User: The target is a BRCT domain-containing protein, and its only tryptophan sits on a helix within the site of this antibody Fv design. How do the two meet?

Target: MIVGVQGTSSFDDYKVFLRAMGVALSGMPENDEYFYIYSAGPAKVNAMVMEFVNVSEKGMKSRGKKIKMYKVAPSWIAENFSEINYFAFLSKPSESNSKLVSEAQLNNVEVGIFKY

Starting design: VH: EVQLVQSGAEVKKPGSSVKVSCKASGGTFRRHAISWVRQAPGQGLEWMGGITIKFGRTNYAQKFQGRVTITADESTSTAYMELSSLRSEDTAVYYCARGVGNNIGRLESWGQGTLVTVSS VL: NFMLTQPHSVSESPGKTVTISCTRSSGDDIHPLVYWYQQRPGSAPTTVIYRANERASGVPDRFSGSIDSSSNSASLTISGLKTEDEADYYCQSVDLSTNHVVFGGGTKLTVL

Advisor: The structures and effects discussed here are a structural model's predictions, plausible but not verified by measurement. Numbering runs sequentially along each chain; binder residues carry VH or VL, and unprefixed residues are the target's.

The tryptophan, W76, forms an aromatic patch with the strand residues Y38 and Y70, covered by VL L33 and VL L96. Nearby are two helical glutamates. E79 pairs with VH R57, while E83 pairs with VH R106 and VL R51.

User: In the first trial, could VL L96→G cost the binder some of its grip?

Advisor: Yes, the predicted grip loosens greatly. The CDR-L3 leucine lies against Y38, Y70 and W76, and with glycine the binder cannot be placed reliably. Glycine has no side chain, so the likely cause is lost hydrophobic cover for those rings. The starting design remains the running best.

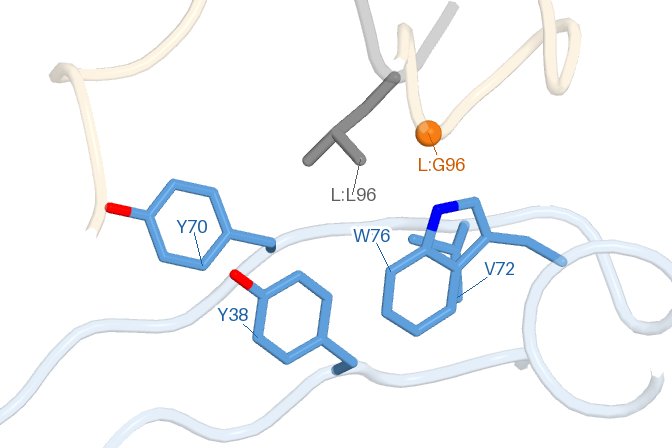
VL L96→G beside Y38, Y70 and W76, with the old side chain gray, the new orange and target residues blue. Dashes in these pictures mark polar contacts in a single prediction; only those that persist from model to model count as bonds in the text.

User: Which direction does binding move with VH V100→T, VH R106→N and VL L33→Y?

Advisor: Downward, in the prediction. Both VH positions let go of the target, giving up contact with S82 and a salt bridge to E83. The tyrosine hydrogen-bonds to E83 but abandons the leucine's packing against Y38 and W76. The binder also shifts, and VH F55 leaves A78 and E79. New contacts from VL H31 and VL L96 apparently fail to compensate.

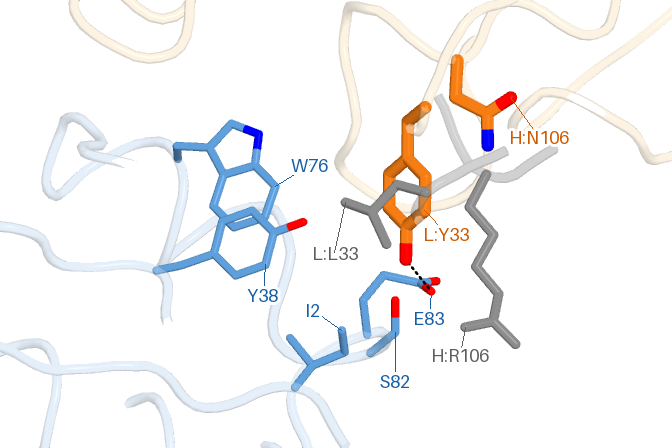
VL L33→Y and VH R106→N with Y38, W76, S82 and E83.

User: With VH F55→N, VH R57→Q and VL L33→F, would the binder hold on more firmly?

Advisor: No, it is expected to hold far less firmly, and no dependable bound arrangement emerges. The changes remove a ring resting on A78, E79 and E103, neutralize a partner of E79, and add bulk beside Y38 and W76. Any of these could be responsible.

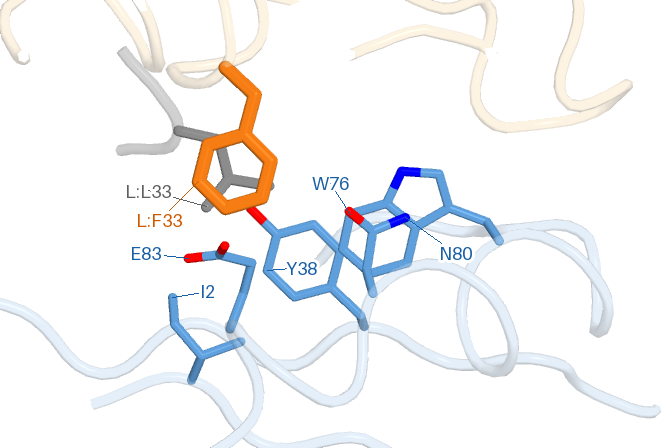
VL L33→F near Y38, W76 and E83.

User: Could VH T52→N, VH R57→N and VL R51→L weaken the grip?

Advisor: Yes, the modelled grip loosens sharply, leaving the binder's position uncertain. In the running best, VH T52 and VH R57 meet E79, while VL R51 bonds to S82, E83 and N85. Removing two positive charges facing an acidic surface is a plausible cause.

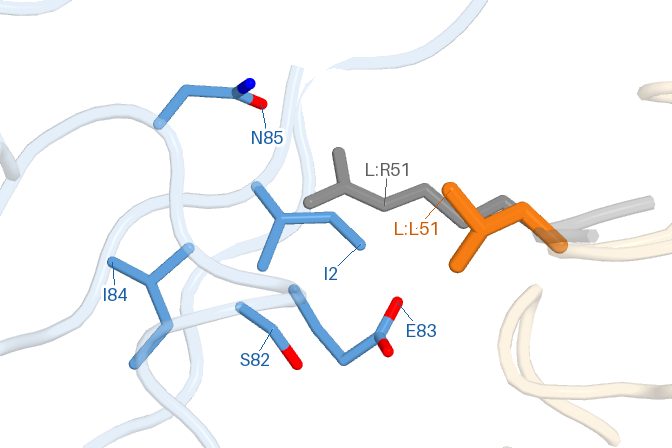
VL R51→L beside S82, E83 and N85.

User: Where does binding go with VH R57→T, VH N103→T and VL H100→N?

Advisor: Predicted binding goes down. VH T57 only grazes E79, where arginine forms a salt bridge. VH T103 keeps the backbone hydrogen bond to E79 but trades N80 and E83 for S82, and VL position 100 has no lasting contact either way. I suspect the missing salt bridge, though this trial cannot separate the changes.

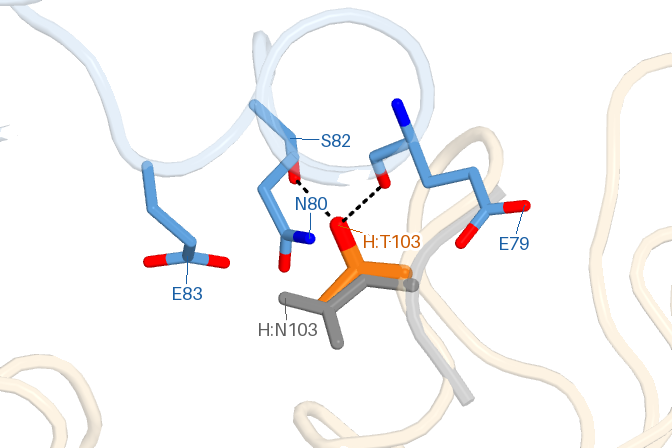
VH N103→T with E79, N80, S82 and E83.

User: Would VH I53→P give a firmer hold?

Advisor: No, the computed hold is weaker. Neither residue steadily touches the target, but the neighbors suffer: VH T52 loses E79, and VH F55 loses A78 and E79. Proline restricts the backbone and probably reshapes CDR-H2, so even a position outside the interface can matter.

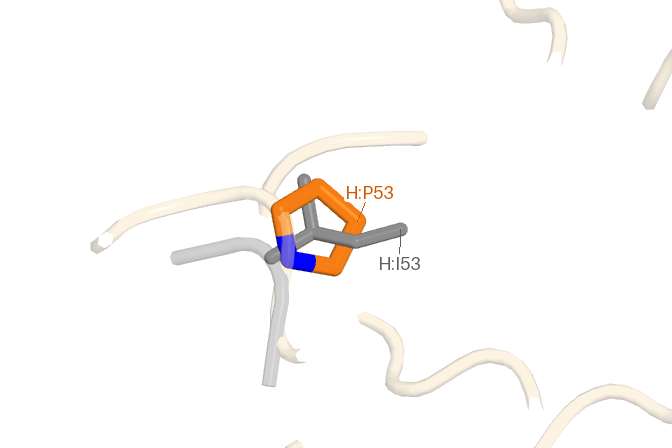
VH I53→P, with no target residue close enough to draw.

User: Could VH N102→G cost some grip?

Advisor: Yes, the predicted grip loosens. Asparagine in this CDR-H3 position rests against E79, which glycine scarcely reaches. Lost packing or a floppier loop may outweigh a new contact between VL P32 and I2.

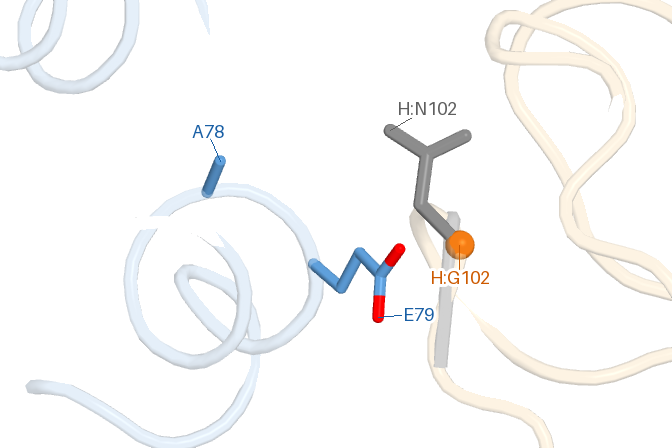
VH N102→G next to A78 and E79.

User: Which way does binding move with VH R57→W, VH N102→R and VL L96→Y?

Advisor: Steeply downward in the model, with no trustworthy placement of the binder. Two residues meeting E79 and the leucine on the aromatic patch all become bulkier, and the original salt-bridge partner of E79 disappears. Crowding is possible, but there are no reliable new contacts to confirm it.

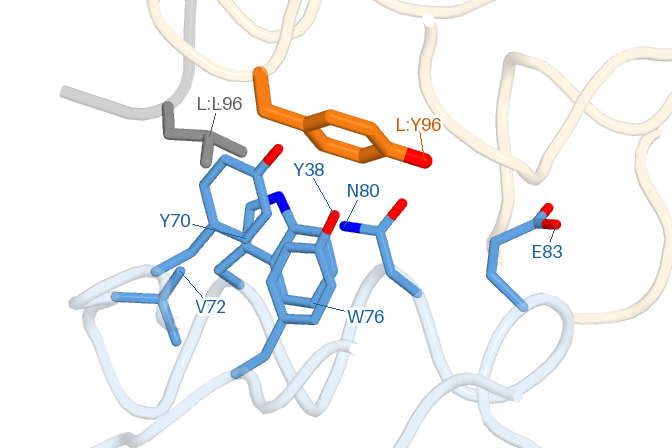
VL L96→Y among Y38, Y70 and W76.

User: Would the binder hold more firmly with VH G56→D?

Advisor: Yes, more firmly by prediction, and this becomes the running best. Neither glycine nor aspartate engages the target steadily, but nearby VH T52 gains a hydrogen bond to E79. Replacing a flexible glycine may settle CDR-H2 into a useful shape.

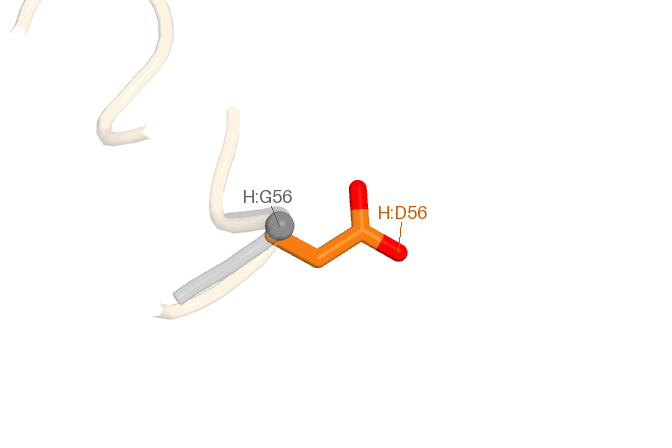
VH G56→D, with no target residue within drawing range.

User: On that background, could VH A33→G, VH N103→T and VH G105→I loosen the grip?

Advisor: No, the predicted grip tightens, and all three carry forward. VH T103 keeps the bonds to the E79 backbone and N80, while giving up those to S82 and E83. VH I105 brushes W76, N80 and E83, where glycine makes no stable contact, and VH position 33 stays off the target. VH V100 and VL R51 gain hydrogen bonds to S82.

The same threonine appears in an earlier losing trial, so the accompanying changes seem to matter, and none can take sole credit.

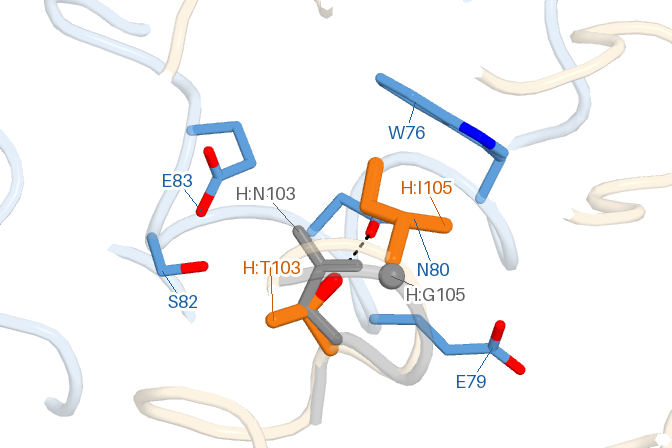
VH N103→T and VH G105→I with W76, E79, N80, S82 and E83.

User: Which direction does binding take with VH K54→R, VH N102→A and VL E54→K?

Advisor: Upward, as computed, making this the running best. VH R54 preserves the salt bridge to E103. VH A102 loses a hydrogen bond to E103 but still leans on E79, which glycine there hardly does. VL position 54 makes no steady contact before or after, yet VL R51 picks up a salt bridge to E83, while VL H31 slips off Y36 and VL L33 off I2. The added positive charge may suit the acidic helices, although it is not tested alone.

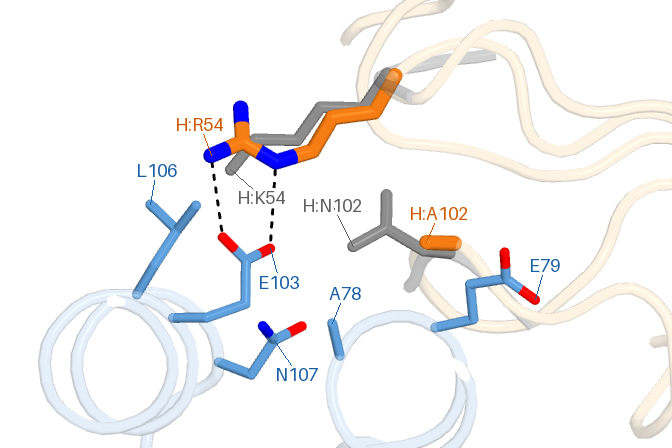
VH N102→A and VH K54→R near A78, E79 and E103.

User: Would VH F55→R make the hold firmer?

Advisor: No, the expected hold is less firm. Phenylalanine spans A78, E79 and E103, whereas arginine touches only E79 and forms no salt bridge. VL N99 also loses its hydrogen bond to E79. Even between glutamates, a broad ring seems more useful here than another charge.

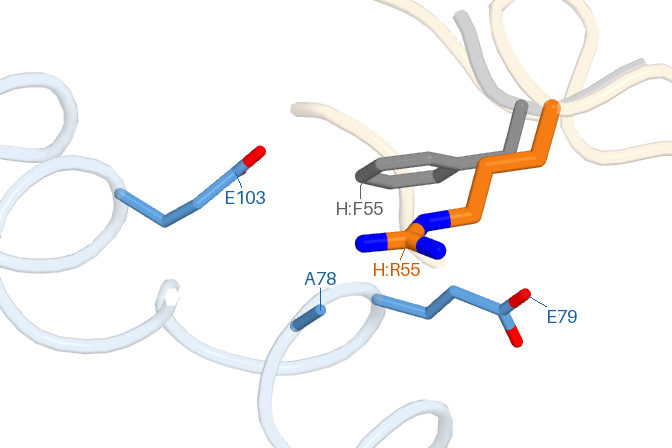
VH F55→R beside A78, E79 and E103.

User: Could VH R57→H, VH T103→H and VL R51→H cost the binder grip?

Advisor: Yes, the modelled grip loosens a great deal. The histidines replacing the arginines hydrogen-bond to E79 and E83, but the salt bridges are gone. VH H103 adds contacts with S82 and E83, while VH A102 and VL N99 lose E79. Histidine is mostly neutral, which suggests that extra hydrogen bonds are a poor substitute for charge pairing here.

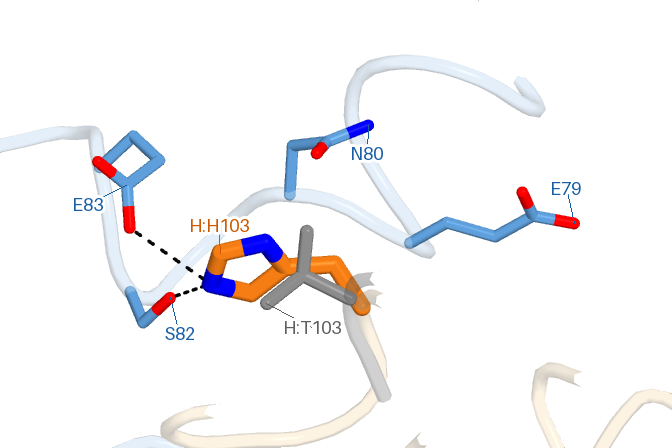
VH T103→H with E79, N80, S82 and E83.

User: Where does binding move with VL H100→N alone?

Advisor: Nowhere; predicted binding stays about flat, and the running best keeps its histidine. Neither side chain has a persistent target contact. This hints that the earlier loss involving this change comes from its VH companions.

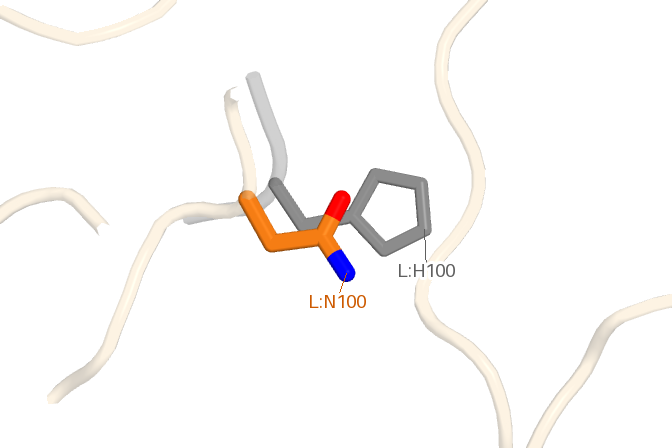
VL H100→N, with no target residue near enough to show.

User: Given VH T103→R, VH R106→N and VL N99→E, would the binder hold more firmly?

Advisor: No, far less firmly according to the model, which finds no convincing complex. VH R106 can no longer pair with E83, and a long arginine replaces the compact threonine beside N80. VL N99, which hydrogen-bonds to W76 and E79, becomes an acid that E79 could repel.

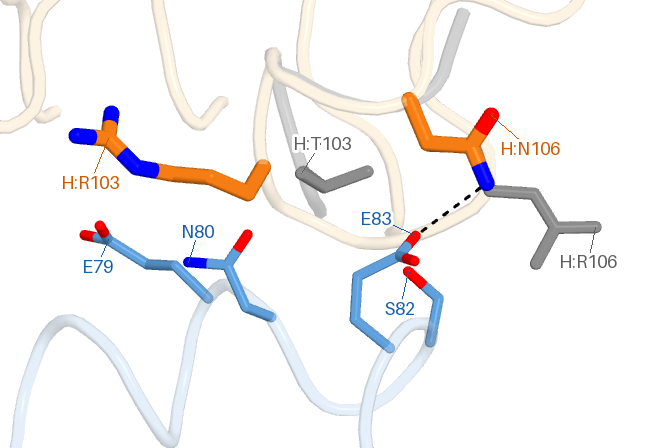
VH T103→R and VH R106→N near E79, N80, S82 and E83.

User: Could VH I105→F, VL I30→Y and VL L33→V reduce the grip?

Advisor: Yes, the computed grip loosens. VH F105 sits more fully against W76, N80 and E83, but VH T103 loses its hydrogen bond to N80. VL position 30 only skims Y70 either way. VL V33 meets Y34 in place of Y38, W76 and E83, and losing the leucine's reach may cost more than the new ring supplies.

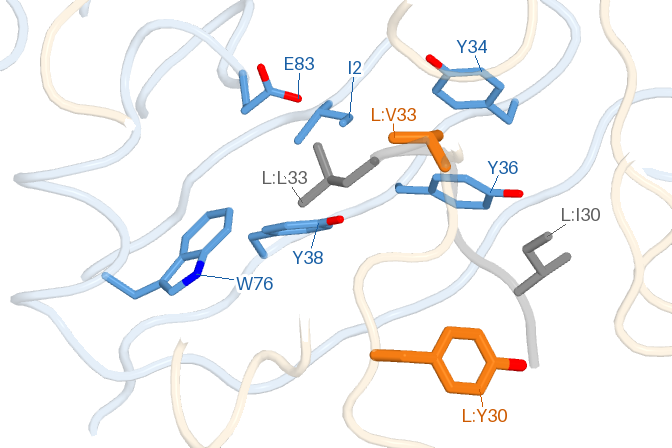
VL L33→V and VL I30→Y with Y34, Y38, W76 and E83.

User: Which direction does binding move with VH R57→L, VH V100→T and VL L96→K?

Advisor: Far downward, in the prediction. VH L57 still touches E79 but cannot form the salt bridge. VL K96 keeps Y38 and Y70 but loses W76, and brings a charge to the aromatic patch. VH T100 preserves valine's contacts with S82, so the other two changes are the likelier causes.

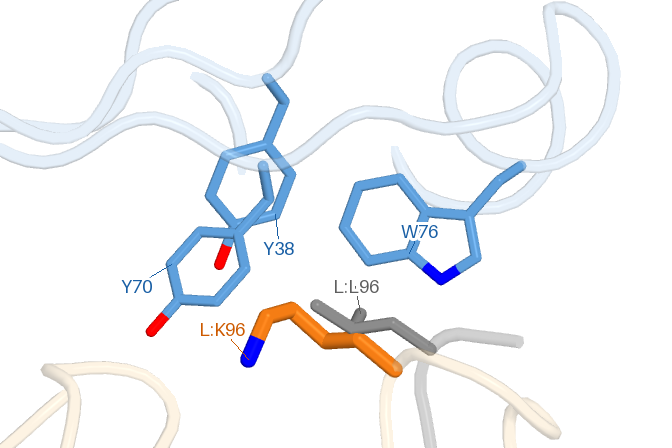
VL L96→K against Y38, Y70 and W76.

User: Which design is best overall?

Advisor: It combines VH A33→G, VH K54→R, VH G56→D, VH N102→A, VH N103→T, VH G105→I and VL E54→K. Its predicted binding is far better than the starting design's, with moderate confidence in the modelled interface.

Final design: VH: EVQLVQSGAEVKKPGSSVKVSCKASGGTFRRHGISWVRQAPGQGLEWMGGITIRFDRTNYAQKFQGRVTITADESTSTAYMELSSLRSEDTAVYYCARGVGATIIRLESWGQGTLVTVSS VL: NFMLTQPHSVSESPGKTVTISCTRSSGDDIHPLVYWYQQRPGSAPTTVIYRANKRASGVPDRFSGSIDSSSNSASLTISGLKTEDEADYYCQSVDLSTNHVVFGGGTKLTVL

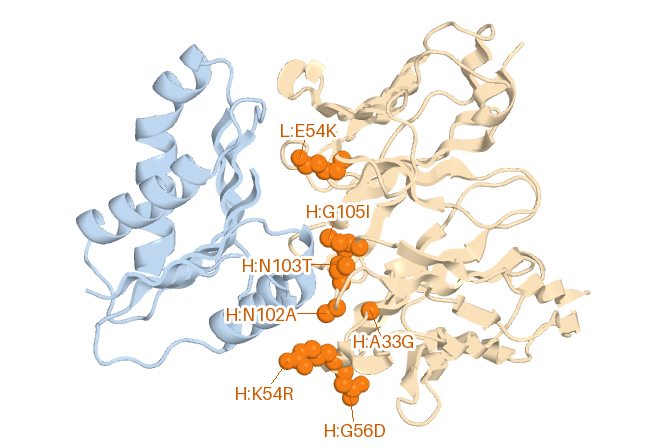
The whole final complex, with the target pale blue, the binder pale orange and side chains that differ from the start as orange spheres.

User: What does this target want from a binder?

Advisor: The predictions favor leucines at VL 33 and VL 96 over the aromatic patch around W76, and a phenylalanine at VH 55 across A78, E79 and E103. Single changes support VL L96 and VH F55 directly.

They also favor complementary charges: VH R57 for E79, VH R106 and VL R51 for E83, VH R54 for E103, and VL D29 for K68. Every trial replacing one of the first three fares worse, though always alongside other changes.

In CDR-H3, the favored design has compact residues along the helix, with VH A102 against E79 and VH T103 bonding to the E79 backbone and N80. The predicted gains come from adjusting the loops while keeping the main anchors. What to avoid is neutralizing those arginines, resizing the leucines, putting glycine at VH 102 or proline at VH 53, and trading the VH F55 ring for a charge.